# Side-chain replacements in a nanobody against a Bacteroidota cytoplasmic protein

The starting design was a nanobody (VHH) modelled against a cytoplasmic protein from Bacteroidota, whose sequence here may represent a single domain. Structures and outcomes were computed rather than measured, so every statement about binding is a prediction drawn from a modelled interface.

Target sequence: MEDAPMPDEKVFMDILTMKMPFGKYRDTPLKKLPVSYLEWFARKGFPKGYIGILLQALYEIRINGISLPGDNKY

Starting nanobody: QVQLVETGGGLVQPGGSLKLSCAASGSILSRSVVGWYRQAPGKQRELVATMIGANKTLSEDSVKGRFTISRDNAKNTVYLQMNSLKPEDTAVYYCNAMRFSGGLQAYWGQGTQVTVSS

The two are predicted to dock like this:
Amino acid sequence: MEDAPMPDEKVFMDILTMKMPFGKYRDTPLKKLPVSYLEWFARKGFPKGYIGILLQALYEIRINGISLPGDNKY
Amino acid sequence: QVQLVETGGGLVQPGGSLKLSCAASGSILSRSVVGWYRQAPGKQRELVATMIGANKTLSEDSVKGRFTISRDNAKNTVYLQMNSLKPEDTAVYYCNAMRFSGGLQAYWGQGTQVTVSS
Repeated sequence: MEDAPMPDEKVFMDILTMKMPFGKYRDTPLKKLPVSYLEWFARKGFPKGYIGILLQALYEIRINGISLPGDNKY
Repeated sequence: QVQLVETGGGLVQPGGSLKLSCAASGSILSRSVVGWYRQAPGKQRELVATMIGANKTLSEDSVKGRFTISRDNAKNTVYLQMNSLKPEDTAVYYCNAMRFSGGLQAYWGQGTQVTVSS
């Protein structure tokens, strides 16, 4: 049974699969960004647009202690 | 106010099966990334399986082929079918739901104990 992807599904999948498009960690998978880098964005402000939505969601996942698929590999 | 309640845990012999249920008090599960986590004594809580969309699931290697996550949106319930249980599966199992609406909203149940022992 197929349904259209929900907005939450797309956000979660993009966090797992996308890379940072700019800055110090350009081309680094989003899920591998240091929490300290995300904290810096939280203080300064997340980028506008979709990448900012992804970075904020990732930050909140990390500070809530929620494991992502594949986290146990390290 | 959303509440998640896990049921179906218990004591089972190795090789046995259990089906866990996670009931939600609202219709949150149809719009959420849902998952099962477990925490054994002295260990960190770990992801077991997640259902990201209607047909998209991910499972950790240690349970792949043995555990199946499913969802019944009409009943606002998520299930974990656990087969071929091993003593290493002994843990408290937690249901989790996540939504990304202006920020993360995460909900946890209280957990249900699963014990696999002779």

Residues are numbered sequentially along each chain, not by an antibody scheme.

The nanobody sat across helical parts of the target and a loop near its C-terminus. V33 in CDR1 rested on target F12. In CDR2, I52 touched target E9, F12 and M13, K56 lay against M13, and L58 met P69. In CDR3, M98 bridged target F12 and I66, while F100 nestled among D8, V11, F12, A57 and I61, its backbone hydrogen-bonded to D8. Binder L104 leaned on target E60 and I61, with a backbone hydrogen bond to E60. From the framework, Y37 hydrogen-bonded to the backbone of target S67, and L47 touched P69.

Each variant was built on and compared with the reference, the best design up to that point. All replacements were in the binder.

## I52V + F100H

Computed binding went down with I52V + F100H, and the complex could not be modelled reliably. Valine shortened the side chain facing target F12 and M13, while histidine brought a polar ring to the largely nonpolar site around V11, F12 and I61. Either could have weakened the fit.

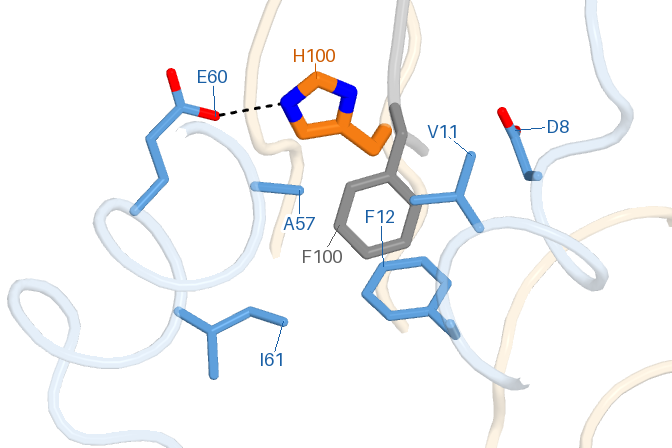
F100H is shown near target D8, V11, F12 and I61, with the old side chain gray, the new one orange and target residues blue. The close-ups each come from a single predicted structure, whose polar contacts are dashed; the text counts only contacts that most of the models share.

## S30F + K56R

S30F + K56R left computed binding about level, and the reference stayed. Binder S30 had only grazed target M6, and phenylalanine found no lasting partner. R56 kept lysine's contact with target M13 and added a salt bridge to E9. Framework Y37 also reached target I66, and E46 hydrogen-bonded to N72, but these additions brought no net gain.

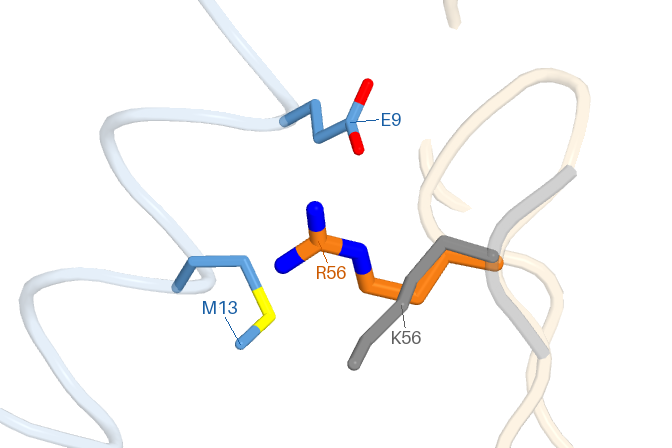
K56R is shown with target E9 and M13.

## G53N + L58V

There was little change in computed binding with G53N + L58V, which was not kept. Asparagine made fuller contact with target E9 than glycine had, and valine still reached P69. Both positions seemed to allow some variation, though opposing effects could have cancelled.

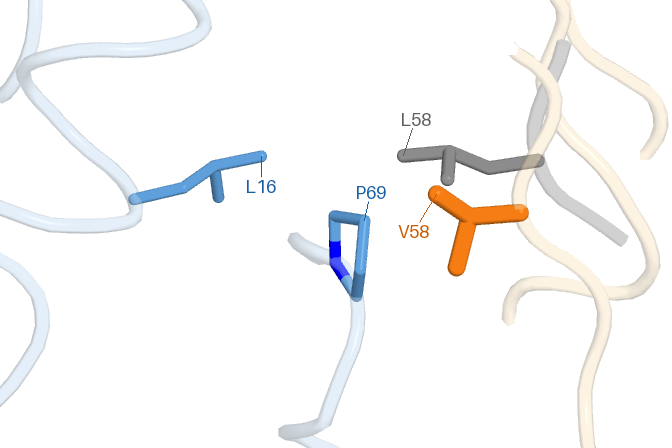
L58V is shown with target L16 and P69.

## F100H + L104F

F100H + L104F lowered computed binding and gave no dependable placement of the nanobody. The pair altered both CDR3 side chains touching target I61, making one more polar and the other bulkier. Histidine at 100 had now appeared in two unsuccessful variants, though never alone.

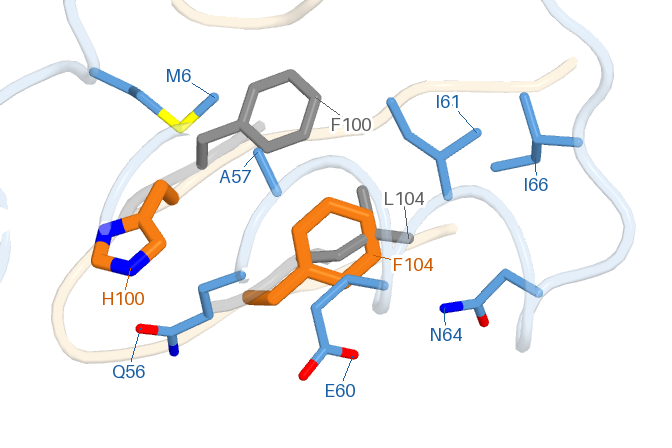
F100H + L104F is shown with target residues including A57, E60, I61 and N64.

## L104H

With L104H alone, computed binding went down and the binding geometry became uncertain. Leucine had offered a branched hydrocarbon surface to target I61 and E60. A flat, polar imidazole probably matched that surface less well.

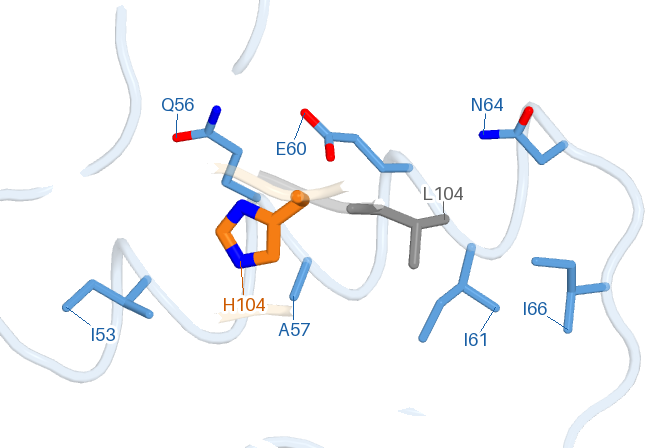
L104H is shown with target residues including E60, I61, N64 and I66.

## K56R + L58I

Computed binding went up with K56R + L58I, and this variant became the reference. Arginine again paired with target E9 while lying against M13, a suitable use of its charged tip and hydrocarbon stem. Isoleucine preserved leucine's contact with P69. Since K56R had brought no gain alongside S30F, the salt bridge could not simply be given the credit.

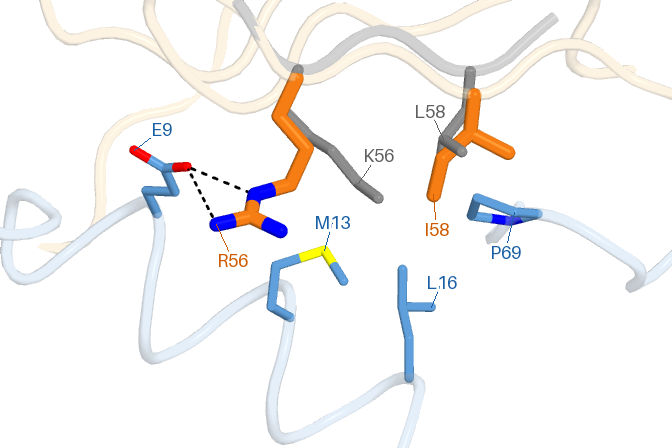
K56R + L58I is shown with target E9, M13, L16 and P69.

## A54I + L104G

A54I + L104G sent computed binding sharply down, leaving no trustworthy model of the complex. Binder A54 had no regular partner, whereas L104 in this reference touched target E60, I61 and N64. Removing that side chain was the likelier cause, although added bulk at 54 could have contributed.

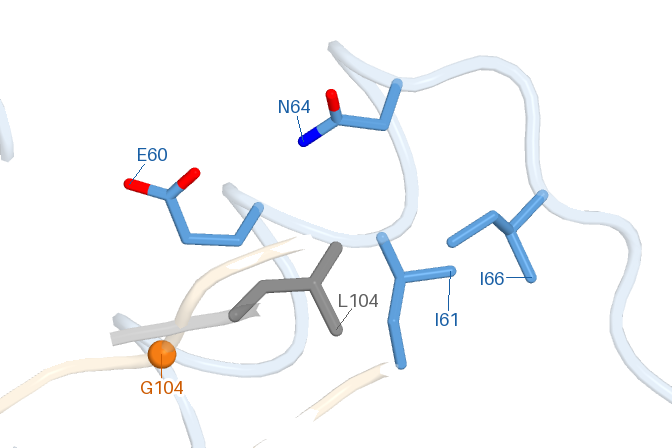
L104G is shown with target E60, I61, N64 and I66.

## R31Q

Computed binding hardly moved with R31Q, so arginine stayed. It had rested against target M6, which glutamine only brushed. That peripheral contact apparently mattered little.

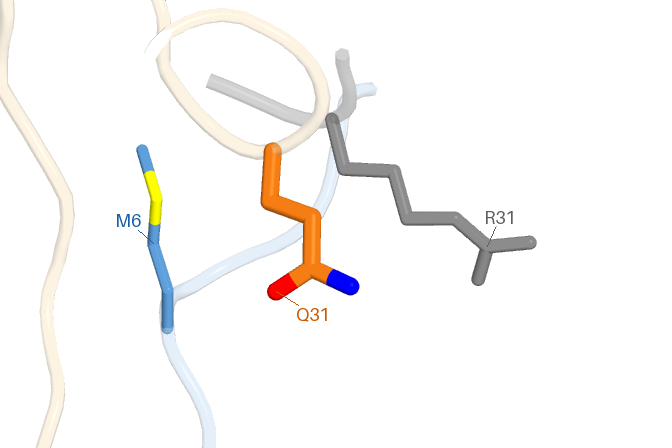
R31Q is shown with target M6.

## G53A + F100M

The variant G53A + F100M brought computed binding down. Alanine gained contact with target E9, but methionine at 100 kept only D8 and F12, giving up A57, I61 and the backbone hydrogen bond. Binder R56 also slipped off target M13. The losses suggested that a flexible nonpolar chain filled this site less well than a ring, though G53A was not tested separately.

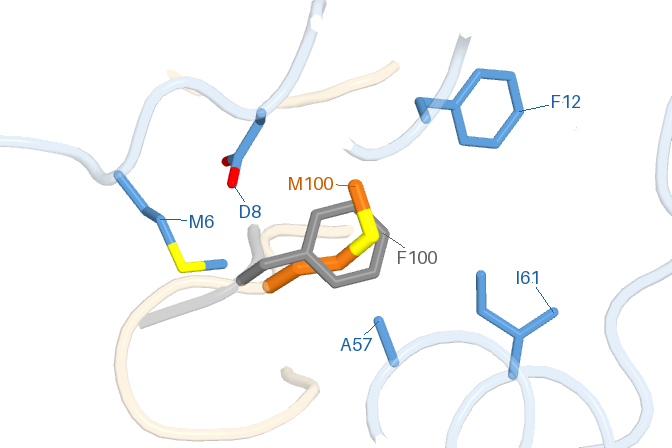
F100M is shown with target D8, F12, A57 and I61.

## R56Y + L104D

Computed binding fell steeply with R56Y + L104D, and no convincing bound arrangement emerged. Tyrosine could not supply arginine's salt bridge to target E9. Aspartate put a negative charge where leucine had met target I61 and the acidic E60. Both were plausible liabilities.

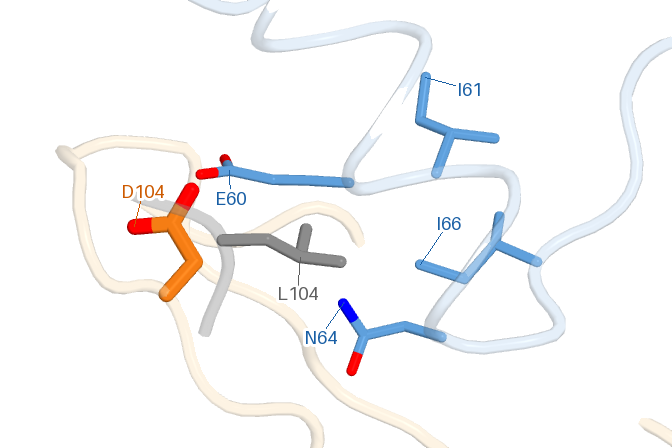
L104D is shown with target E60, I61, N64 and I66.

## I52P + F100E

I52P + F100E produced about the same computed binding as the reference and was set aside. Proline retained target F12 and M13 but released E9, while binder T50 gained F12 and I58 gained M13. Glutamate at 100 kept the backbone hydrogen bond to D8, but lost the ring's packing and sat near the like charge of target E60. The level result might have concealed a gain and a loss.

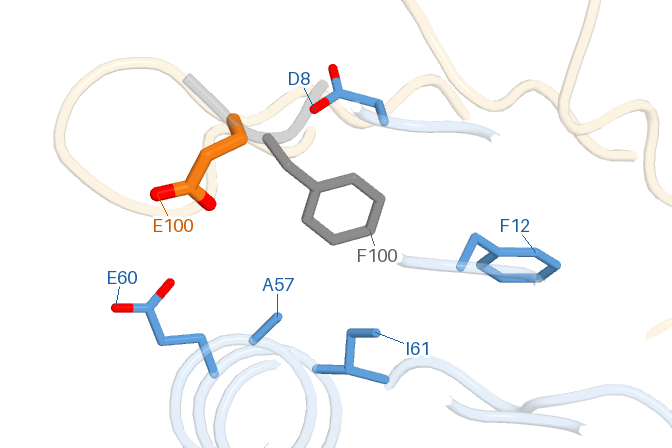
F100E is shown with target D8, F12, A57, E60 and I61.

## I52R + A54H

A large drop in computed binding followed I52R + A54H, with the nanobody's position left unresolved. Although target E9 was nearby, isoleucine had also covered the nonpolar F12 and M13, probably a poor setting for a long, charged arginine. Histidine's share of the effect was unknown.

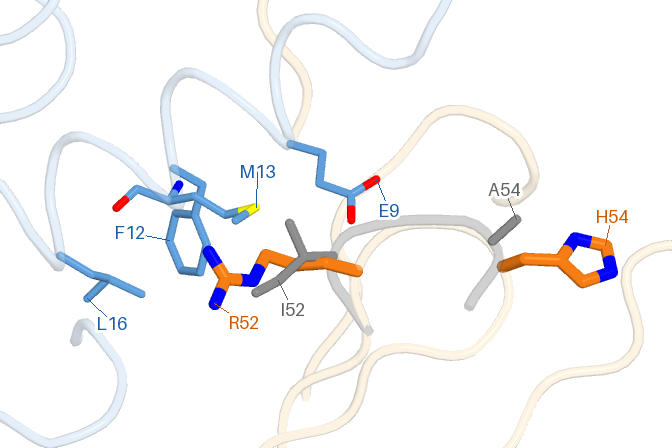
I52R + A54H is shown with target E9, F12, M13 and L16.

## I52P

On its own, I52P drove computed binding strongly up and became the reference. Proline again held target F12 and M13 without E9, and again binder T50 reached F12 and I58 reached M13. Its compact ring and restricted backbone may have let CDR2 settle closer to the helix. The result implied that F100E had offset this benefit in the earlier pair.

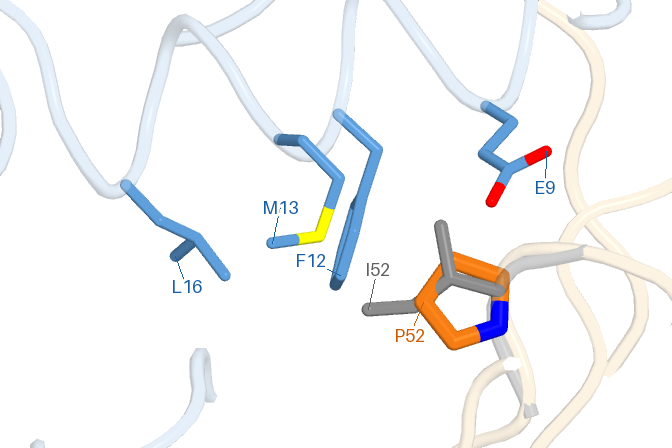
I52P is shown with target E9, F12, M13 and L16.

## A54P

A54P made no appreciable difference to computed binding and was not retained. Alanine had no consistent target contact, and proline merely skimmed E9. Unlike position 52, this position offered proline no evident nonpolar surface to cover.

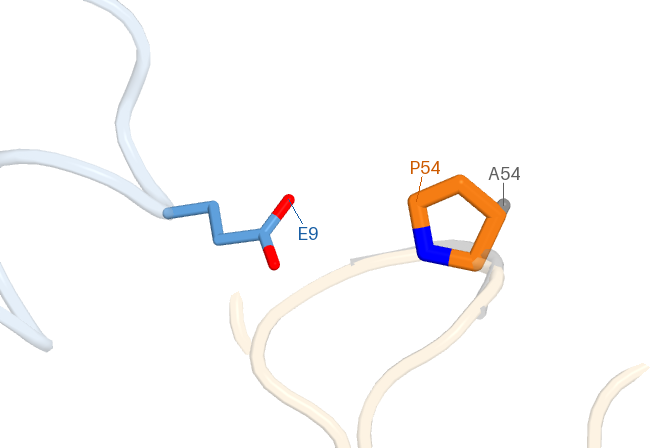
A54P is shown with target E9.

## F100Y + L104F

Computed binding declined with F100Y + L104F. Tyrosine preserved the contacts of F100, and binder S101 added a backbone hydrogen bond to target D8. Phenylalanine at 104 touched target E60, I61 and N64 but lacked leucine's backbone hydrogen bond to E60. That loss, or a hydroxyl in the nonpolar site at 100, might have been responsible; the contacts did not settle it.

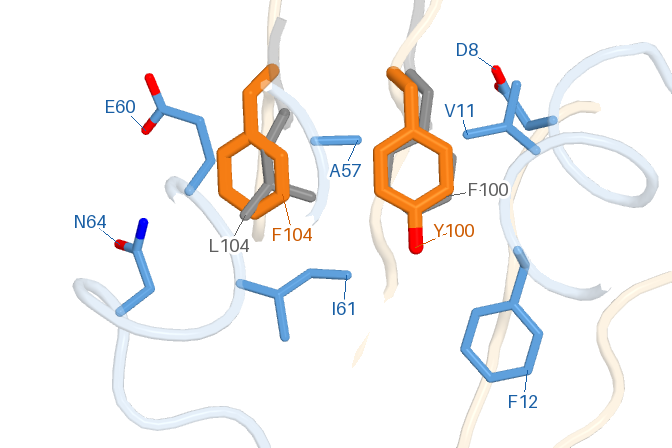
F100Y + L104F is shown with target residues including F12, E60, I61 and N64.

## S32G + M98L

S32G + M98L raised computed binding, and both replacements entered the reference. Serine had made no stable contact, and glycine only just reached target D8. Leucine spanned target F12 and I66 as methionine had. A less flexible side chain at 98 or a freer CDR1 backbone could have helped, but the nearly unchanged contacts did not explain the gain.

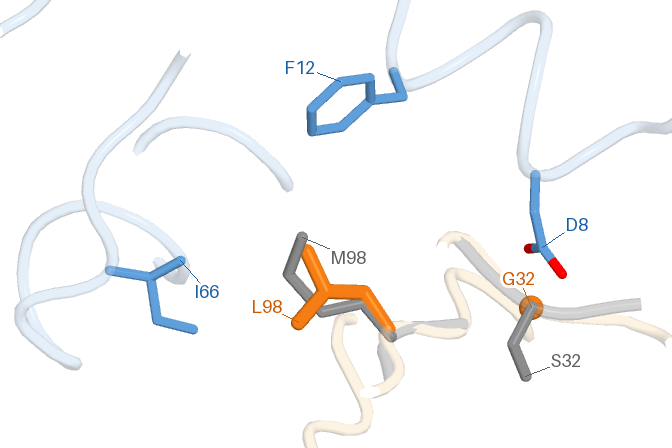
S32G + M98L is shown with target D8, F12 and I66.

## L98Y + G103N

With L98Y + G103N, computed binding went down. Tyrosine kept target I66 but lost F12, while asparagine lightly touched Q56 as well as the E60 that glycine had brushed. Binder L104 gained target N64, but V33 lost D8, Y37 lost I66 and T50 lost F12. The larger ring may have displaced its neighbours, though the pair left that unproven.

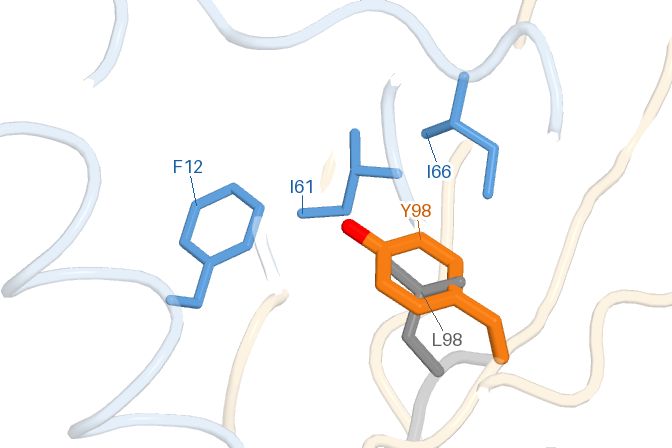
L98Y is shown with target F12, I61 and I66.

## F100E

F100E alone pushed computed binding far down. The ring's contacts and the backbone hydrogen bond vanished, and the carboxylate lay close to negatively charged target D8. Binder L98 also lost target F12, and R99 lost a salt bridge to D8. Glutamate had now met an acidic neighbour in both variants containing it, suggesting charge repulsion on top of lost packing.

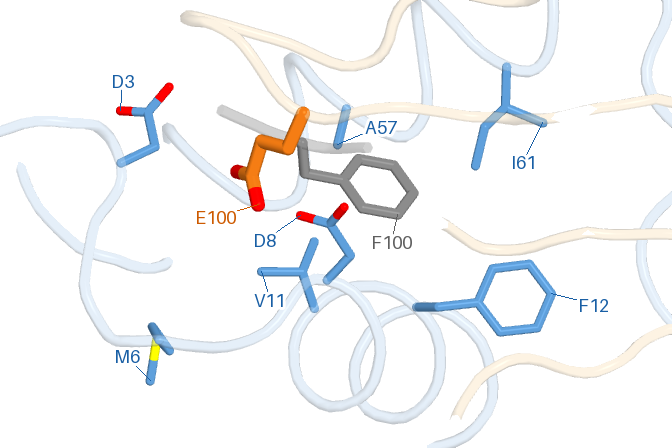
F100E is shown with target residues including D8, V11, F12, A57 and I61.

## P52L

Computed binding dropped with P52L, so proline remained. Leucine still touched target F12 and M13, and binder V33 gained E9. However, T50 lost F12, I58 lost M13, and R56 lost its salt bridge to E9. This supported the inference that proline helped by positioning its neighbours.

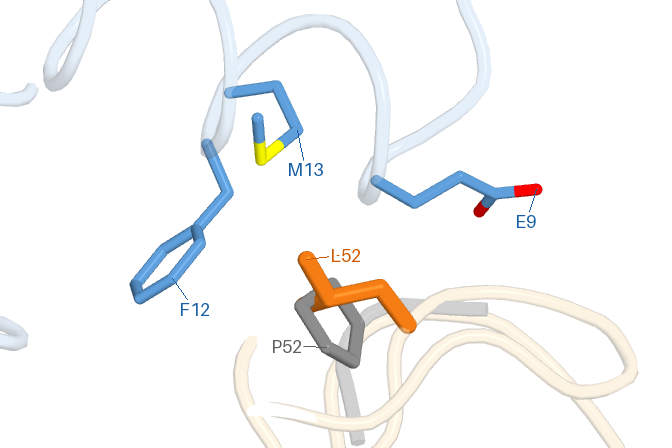
P52L is shown with target E9, F12 and M13.

## The resulting design

The best design carried S32G + I52P + K56R + L58I + M98L. Its computed binding was far above that of the starting nanobody, and its interface was modelled with confidence.

Final nanobody: QVQLVETGGGLVQPGGSLKLSCAASGSILSRGVVGWYRQAPGKQRELVATMPGANRTISEDSVKGRFTISRDNAKNTVYLQMNSLKPEDTAVYYCNALRFSGGLQAYWGQGTQVTVSS

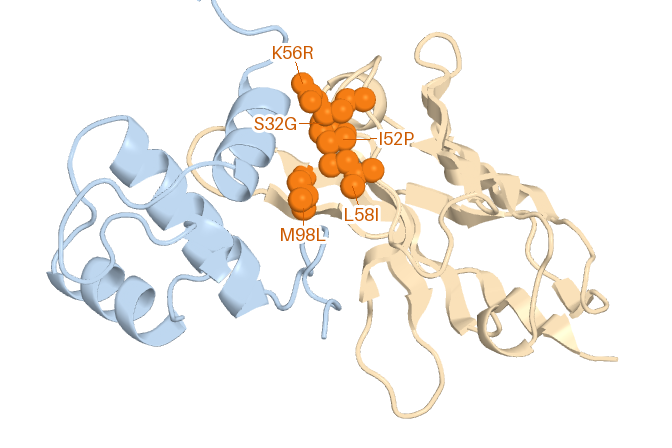
The whole final complex is shown with the target pale blue, the binder pale orange and side chains that differ from the start as orange spheres.

## What the predictions favor on this target

The predictions favor close nonpolar coverage of target F12 and M13, with F12 shared among binder V33, T50, P52, L98 and F100. Proline was the preferred residue at 52 and gave the only gain traceable to a single replacement. Leucine at 98 and isoleucine at 58 suited target I66 and the M13 and P69 surfaces respectively, although each arrived with another replacement.

In CDR3, the models favor phenylalanine at 100 and leucine at 104, both against target I61, with backbone hydrogen bonds to target D8 and E60. No variant that changed either improved computed binding. Glutamate at 100 and histidine at 104 were unfavorable alone, while the evidence against other residues there came from pairs.

Positive charge fitted beside the nonpolar patch, where binder R56 paired with target E9 and R99 with D8. The framework held the target loop: Y37 and L47 hydrogen-bonded to S67, E46 to N72, and the binder's own E60 to the backbone of G70.

The predictions argue against acidic side chains near target D8 and E60, and more tentatively against arginine at 52, a bulky ring at 98 or glycine at 104. Binder positions 30, 31, 53 and 54 tolerated some replacements but showed no predicted benefit from them.